# Nanobody recognition of a pentatricopeptide repeat protein

The target was a mitochondrial pentatricopeptide repeat-containing protein from Salicaceae.

Target sequence: MEGDSCKPDVKTYAPLLKMCCRRKSIKLLKFLLSHMFKNNVSVDLGTYTLLVNELCMNGKLELACFYFQEAVLKGMVPMVKTFKALVEELEQKNMKEMKEKIEKLMFQARERNLA

Starting nanobody, numbered sequentially along the chain: EVQLVESGGGLVQPGGSLRLSCAASGFTLEDYVMAWFRQAPGKEREGVSGISTFFGSTYYADSVKGRFTISSDNAKNTVYLQMNSLRPEDTAVYYCARGVPFGGDVLDAAGLAYWGKGTLVTVSS

Backbone model:
Amino acid sequence: MEGDSCKPDVKTYAPLLKMCCRRKSIKLLKFLLSHMFKNNVSVDLGTYTLLVNELCMNGKLELACFYFQEAVLKGMVPMVKTFKALVEELEQKNMKEMKEKIEKLMFQARERNLA
Amino acid sequence: EVQLVESGGGLVQPGGSLRLSCAASGFTLEDYVMAWFRQAPGKEREGVSGISTFFGSTYYADSVKGRFTISSDNAKNTVYLQMNSLRPEDTAVYYCARGVPFGGDVLDAAGLAYWGKGTLVTVSS
């Protein structure tokens, strides 16, 4: 249907992203997120949480760190569970310096939120 | 074996445009974060722009937003930086990097990054 009411928003993608998690399909995740960015859909904390968790589970830790940082720079405070999972994976892969950057970002996000 | 070769720099007048290229070899772009940094004489290296080749999402430093555009072409294994409305303060050596940018730093999984040799951009009348 014509008009602005046909433009997808974050609510349009949420069920598809959850299905992506259940199927553990990194290819489907890549497709959905590429589509979201092409449509300028504003990505919320829930979507960043899903994205970071899926990237971690698939061993793509550099990308997980990149999007963790993006959420913080956009003013979000990542969930503690997501932070701990990412830091644990970085530790296990001996990515010490990247782990330190993630810890600093989380500290900064929490400090900004308390101010 | 990983190599990043920048090109497209040169002398341009204020208000002009340049397109930088970063030809990558030794890896495919798909699962990496790529970034452009610059370093003006006497200043510290600073981040300019980055792209996640996995999703095509981009970021820009505030000083270049609206003027610069980062893109990639997976078939050519190349990242581009289109620079428009150039100003004298954009004068710098521009570097392509593979790694996750964190402010003025960039890191890969080993705590390092791969850098090109740089290409000089001079904006002067």

All structures and binding effects described here were computed, not measured.

## Step 1: D31Y

The first mutation placed tyrosine at position 31 in the binder's CDR1, where aspartate formed a salt bridge with the target's Lys60. The variant was expected to bind much more weakly than the parent sequence, here the starting nanobody. No reliable binding geometry emerged, plausibly because neutral tyrosine could not balance the lysine's charge.

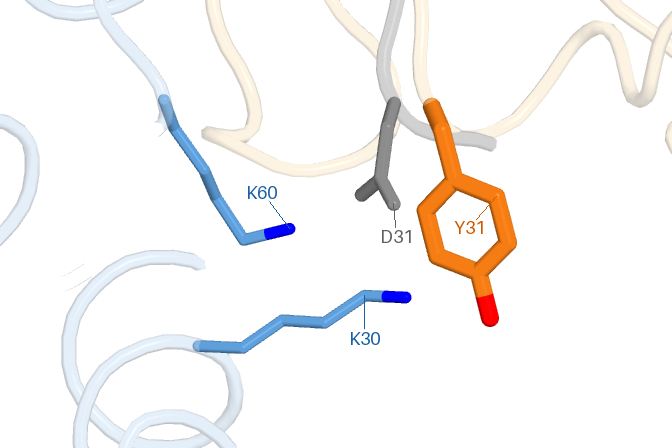
D31Y overlaid on the parent's pose near target Lys30 and Lys60, with the old side chain gray, the new one orange and target residues blue. In every panel, a dashed line is a polar contact in that particular model; only those that persist from model to model count as bonds in the text.

## Step 2: D31S

The same binder aspartate, partner to the target's Lys60, was changed to serine. This form was predicted to grip the target far less tightly, and its placement was uncertain. A small polar residue served no better than a large aromatic one, which pointed toward the missing charge.

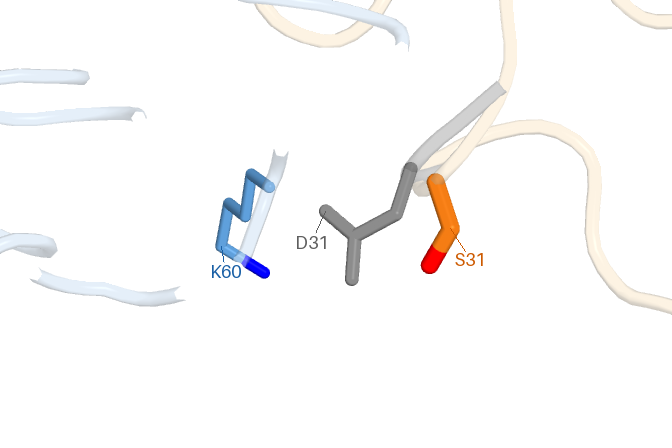
D31S overlaid on the parent's pose beside target Lys60.

## Step 3: V100N

In the binder's CDR3, Val100 lay against the target's Glu62, Phe66 and Met98. With asparagine in its place, the binder appeared in the prediction to fall far short of the parent sequence. It found no convincing pose. An amide was probably ill suited to the nonpolar surfaces of phenylalanine and methionine.

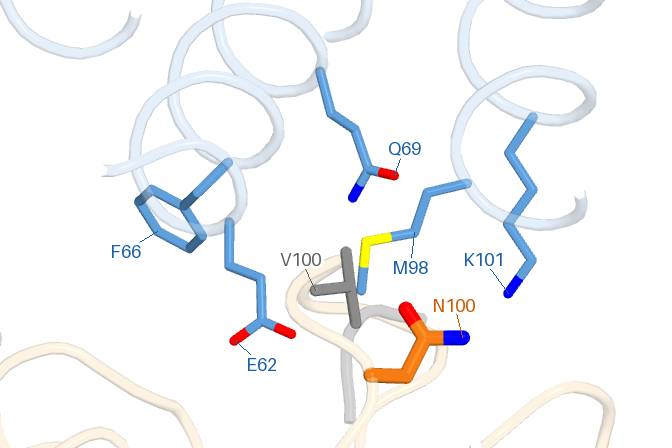
V100N among target Glu62, Phe66, Gln69 and Met98.

## Step 4: S52Y

Ser52 in the binder's CDR2 rested against the target's Phe66 and Tyr67 and hydrogen-bonded to the latter. Introducing tyrosine brought a steep decline in predicted binding. The complex could not be modelled with confidence, perhaps because a ring would not fit where serine had sat.

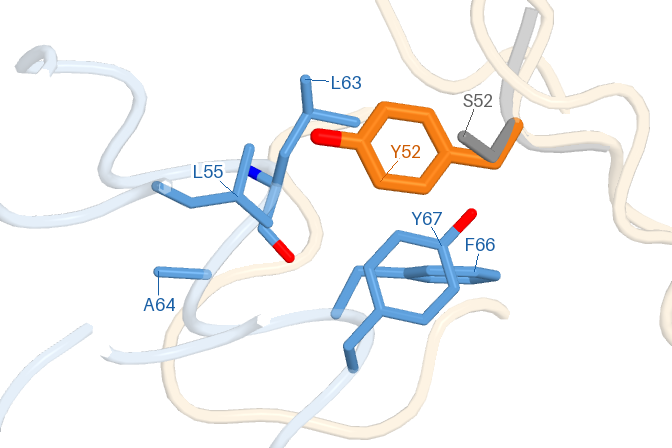
S52Y overlaid on the parent's pose near target Leu63, Phe66 and Tyr67.

## Step 5: G111A

This mutation added a methyl group to the binder's Gly111, a CDR3 residue that only grazed the target's Glu97. The binder was predicted to attach less firmly, and no dependable pose was found. So marginal a contact did not explain the loss, though the loop may have needed glycine's backbone freedom.

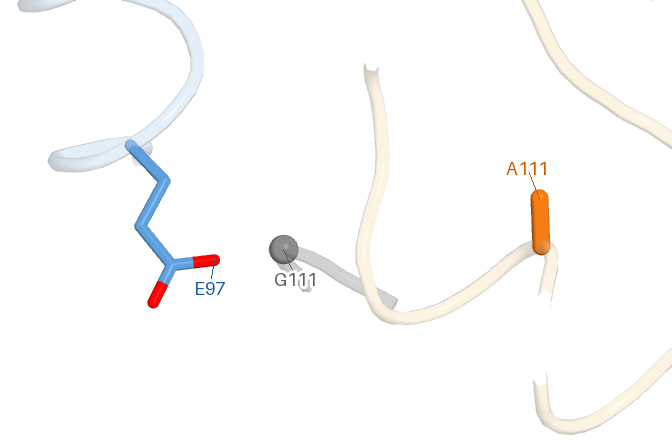
G111A overlaid on the parent's pose near target Glu97.

## Step 6: V100S

Serine was substituted for the binder's Val100, which touched the target's Glu62, Phe66 and Met98. Binding was expected to be much weaker than that of the parent sequence, and the docking was unresolved. Like asparagine, serine presumably offered too little hydrocarbon surface to this patch.

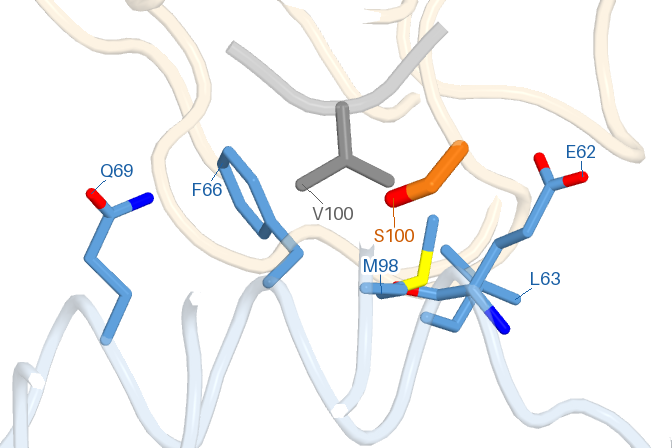
V100S overlaid on the parent's pose near target Glu62, Phe66 and Met98.

## Step 7: D31Q

Glutamine replaced the binder's Asp31 opposite the target's Lys60. The D31Q form was computed to hold the target much less tightly, with no well-defined pose. An amide can accept a hydrogen bond from lysine, but that was apparently no substitute for an ion pair.

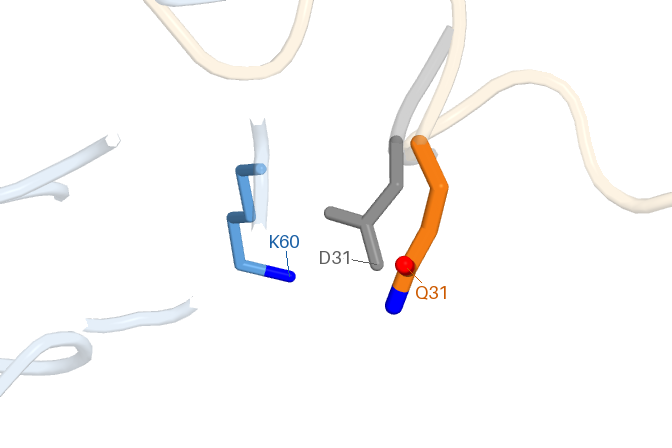
D31Q overlaid on the parent's pose beside target Lys60.

## Step 8: S52D

The binder's Ser52, tucked against the target's Phe66 and Tyr67, became aspartate. With S52D in place, the model greatly underperformed the parent sequence and gave no trustworthy arrangement. Burying a carboxylate beside aromatic rings probably cost more in lost hydration than a hydrogen bond could repay.

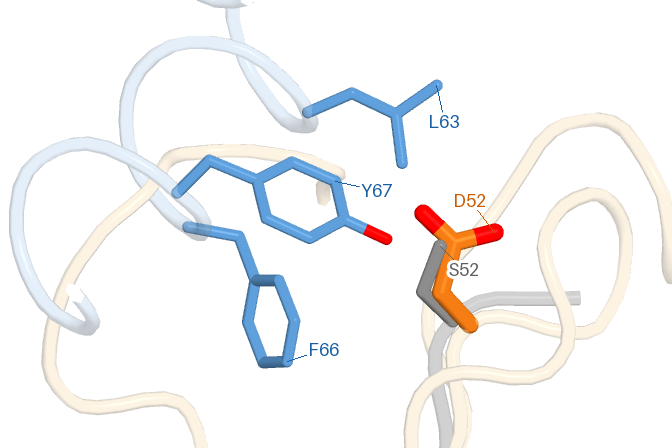
S52D overlaid on the parent's pose near target Leu63, Phe66 and Tyr67.

## Step 9: A109R

Ala109 in the binder's CDR3 touched the target's Met95 and hydrogen-bonded through its backbone to Glu62. Introducing arginine lowered predicted binding and left the pose in doubt. Although arginine could in principle pair with Glu62, its bulk may have prevented the backbone's close approach.

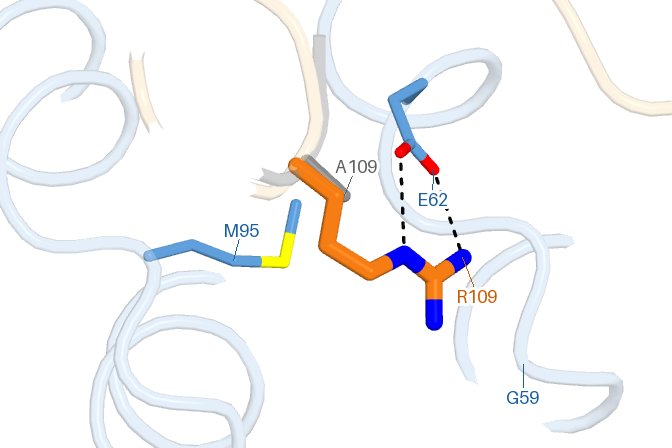
A109R near target Gly59, Glu62 and Met95.

## Step 10: F55L

Leucine replaced Phe55 in the binder's CDR2, whose ring contacted the target's Lys30, Leu33, Leu51 and Tyr67. Carrying F55L, the binder was predicted to attach more firmly, and this variant became the parent sequence.

Leucine kept those partners and also reached the target's Ser34 and Phe37, while the binder's Phe54 lost contact with target Lys60. A branched aliphatic side chain probably fitted this helical surface better than a flat ring while remaining hydrophobic.

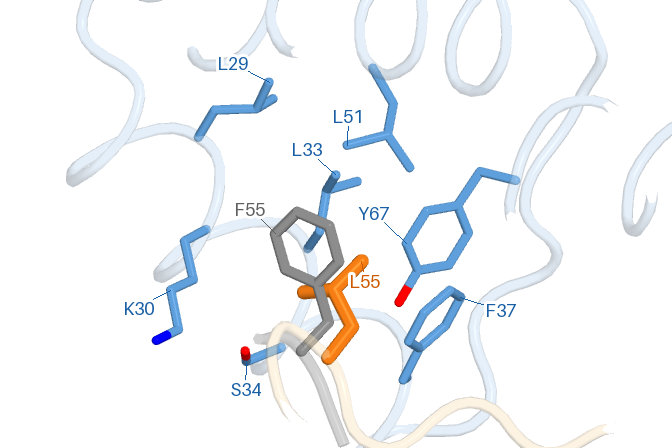
F55L among target Lys30, Leu33, Ser34, Phe37, Leu51 and Tyr67.

## Step 11: D31F

On the F55L background, phenylalanine replaced the binder's Asp31, still bridged to the target's Lys60. Expected binding was far weaker than that of the parent sequence, and no credible pose resulted. Every neutral replacement had now fared badly regardless of size or polarity, suggesting that the negative charge mattered most.

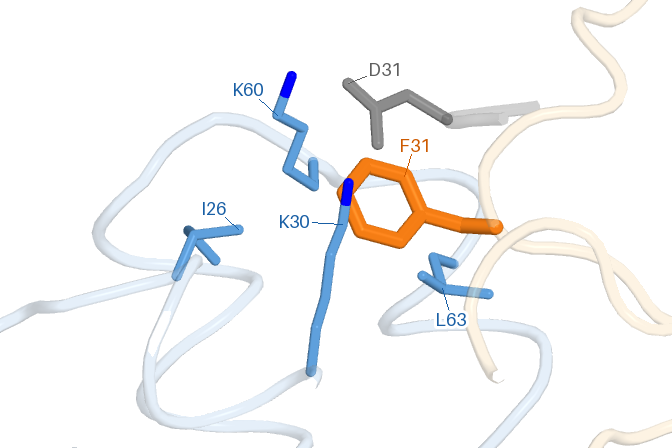
D31F near target Ile26, Lys30, Lys60 and Leu63.

## Step 12: V100R

The binder's Val100, in this parent lying against the target's Glu62 and Phe66, was changed to arginine. This form was predicted to grip far less tightly and could not be placed reliably. Any attraction to Glu62 seemingly failed to compensate for losing a compact, nonpolar side chain.

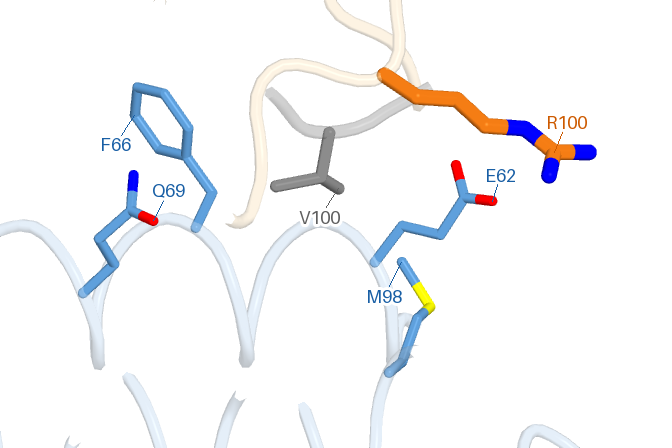
V100R among target Glu62, Phe66, Gln69 and Met98.

## Step 13: F102Y

This mutation added a hydroxyl to Phe102 in the binder's CDR3, which contacted the target's Gln69, Met98, Lys101, Ile102 and Leu105. With F102Y in place, the modelled binder fell well below the parent sequence.

Tyrosine retained only Gln69 and Lys101, giving up the hydrophobic partners. Elsewhere, binder Leu55 lost target Lys30, and binder Leu107 lost target Glu97. The hydroxyl probably kept the ring from settling into a largely nonpolar site.

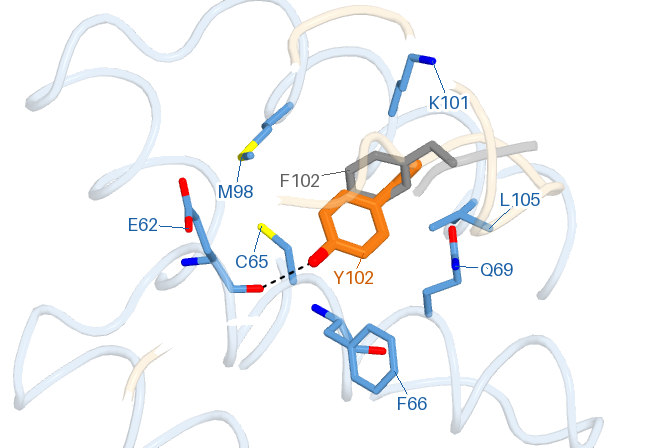
F102Y near target Gln69, Met98, Lys101 and Leu105.

## Step 14: S52D

Aspartate was tried again at the binder's Ser52, against the target's Phe66 and Tyr67, this time with F55L present. Introducing it caused a large decline in predicted binding.

Aspartate kept the Phe66 contact and the hydrogen bond to Tyr67, but no longer packed against Tyr67, and the binder shifted. Its Arg98 gained a salt bridge with target Glu62, while its Leu55, Ser57 and Phe102 lost packing against target Leu51, Tyr67 and Gln69, respectively. Preserving the hydrogen bond was apparently insufficient when a larger, charged group disturbed the surrounding fit.

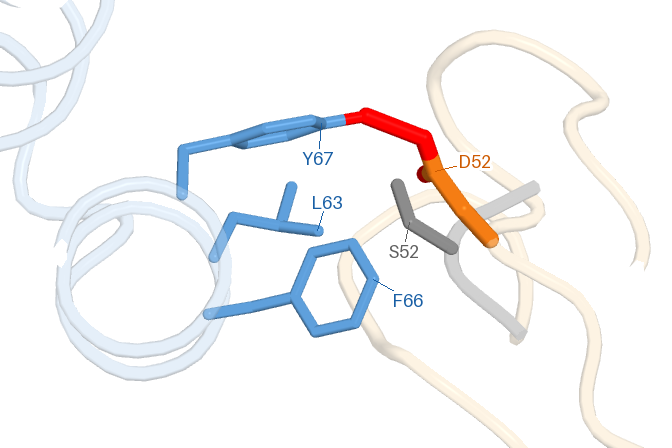
S52D near target Leu63, Phe66 and Tyr67.

## Step 15: S57Y

Tyrosine replaced Ser57 in the binder's CDR2, which lay against the target's Phe66 and Tyr67 and hydrogen-bonded to Tyr67. Carrying S57Y, the binder was expected to attach much less firmly.

The pose moved, and the new ring merely brushed the target's Ser34, Phe37 and Tyr67. Binder Leu55 lost target Leu51, binder Phe102 lost target Gln69, and the salt bridge from binder Asp105 to target Lys101 disappeared. The ring was probably too large for serine's place.

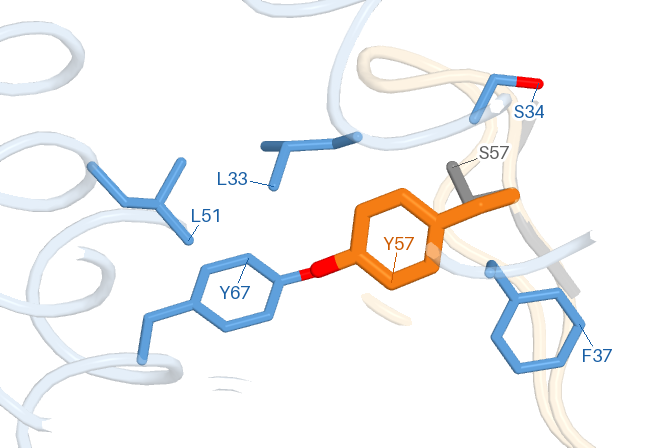
S57Y near target Ser34, Phe37 and Tyr67, with the earlier binder overlaid on the new pose.

## Step 16: F102M

Methionine was substituted for the binder's Phe102, whose partners were the target's Gln69, Met98, Lys101, Ile102 and Leu105. Binding was expected to be stronger than that of the parent sequence, and F102M was carried forward with F55L.

Methionine kept Lys101 and Ile102, gave up the others and reached the target's Cys65. The prediction improved even though binder Asp105 lost its salt bridge to target Lys101. A flexible, nonpolar chain may have fitted between the helices better than either aromatic ring.

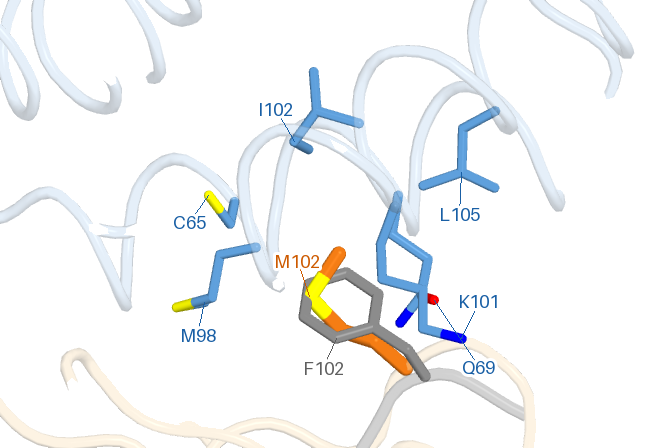
F102M among target Cys65, Met98, Lys101, Ile102 and Leu105.

## Step 17: F54W

Phe54 in the binder's CDR2, now resting on the target's Ile26, Lys30, Leu55 and Leu63, was enlarged to tryptophan. The F54W form was predicted to grip less tightly. The indole kept all those partners and added target Leu51, so the contacts alone did not explain the decline; the larger ring may have fitted with some strain.

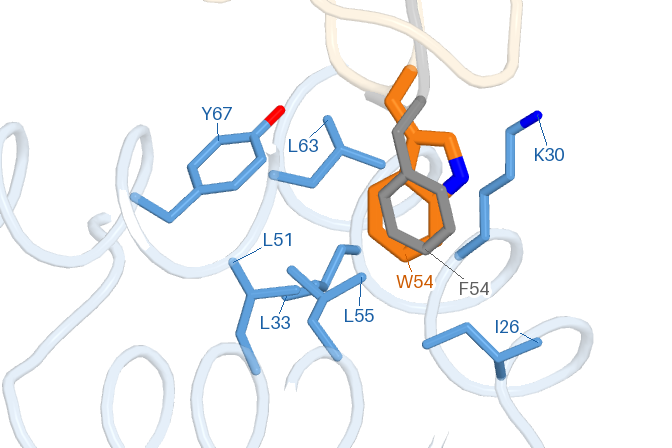
F54W among target Ile26, Lys30, Leu51, Leu55 and Leu63.

## Step 18: A109H

Histidine replaced the binder's Ala109, which touched the target's Met95 and made a backbone hydrogen bond to Glu62. With A109H in place, the binder was computed to underperform the parent sequence by a wide margin.

Histidine made no persistent target contact. Binder Arg98 paired with target Glu62 and binder Met102 reached target Gln69, but the binder's Ser52 and Ser57 lost packing on target Tyr67, as did its Pro101 on target Phe66. As with arginine, added bulk probably displaced this part of the loop.

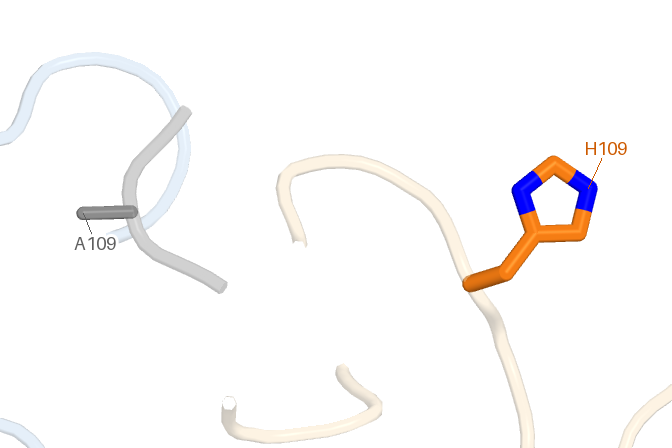
A109H, with the earlier binder overlaid on the new pose and no target residue within drawing range.

## Step 19: F54L

The binder's Phe54, against the target's Ile26, Lys30, Leu55 and Leu63, was changed to leucine. Introducing F54L produced a sharp decline in predicted binding and no clear pose. With tryptophan also disfavored, phenylalanine seemed to have the size and shape this site preferred, even though leucine had helped at the adjacent position.

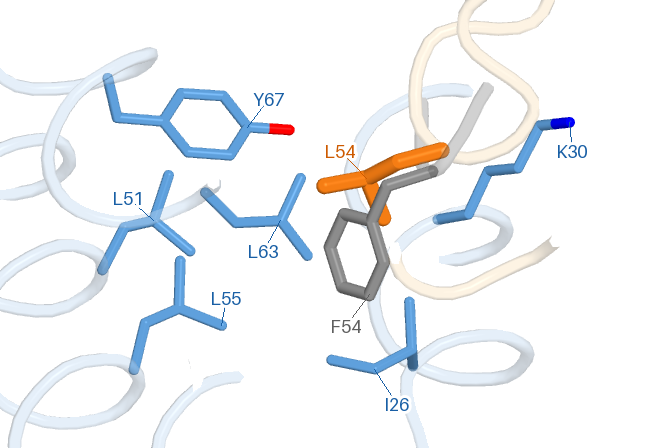
F54L among target Ile26, Lys30, Leu55 and Leu63.

## The resulting design

The best design carried F55L and F102M. It was predicted to bind far better than the starting nanobody, although confidence in its modelled interface was only moderate.

Final sequence: EVQLVESGGGLVQPGGSLRLSCAASGFTLEDYVMAWFRQAPGKEREGVSGISTFLGSTYYADSVKGRFTISSDNAKNTVYLQMNSLRPEDTAVYYCARGVPMGGDVLDAAGLAYWGKGTLVTVSS

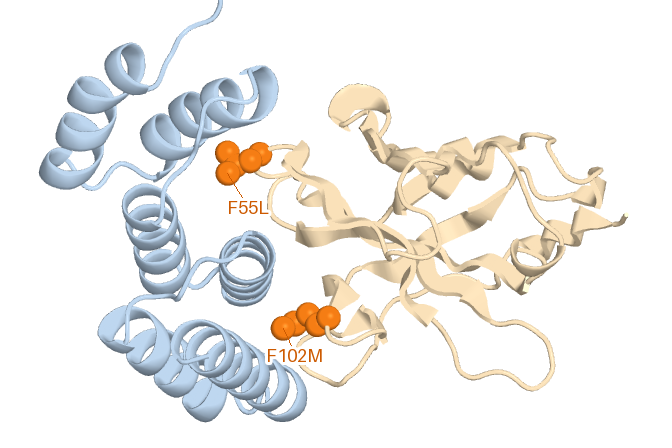
The final complex, with the target pale blue, the binder pale orange and the mutated side chains shown as orange spheres.

## What the target favored

The predictions favored small binder residues around the target's Phe66 and Tyr67: serines at 52 and 57 to hydrogen-bond with Tyr67, and nonpolar valine at 100 against Phe66. On either side, they favored closely fitted hydrophobic groups. These were phenylalanine at 54 against the target's Ile26, Leu55 and Leu63, leucine at 55 against its Leu33, Phe37 and Leu51, and methionine at 102 against its Cys65 and Ile102.

They also favored aspartate at binder position 31 opposite target Lys60, alanine at 109 with its backbone bonded to target Glu62, and glycine at 111. The binder's Glu30, Val33, Tyr59, Pro101 and Leu107 made contacts but were never varied, nor was its Asp108, which lay near the like charge of target Glu62.

The changes to avoid, according to the predictions, were neutralizing binder position 31, enlarging 52, 57, 109 or 111, resizing the ring at 54, and adding polarity at 100 or 102. Both predicted gains came from exchanging a phenylalanine for a more flexible nonpolar side chain, but that exchange suited only particular sites.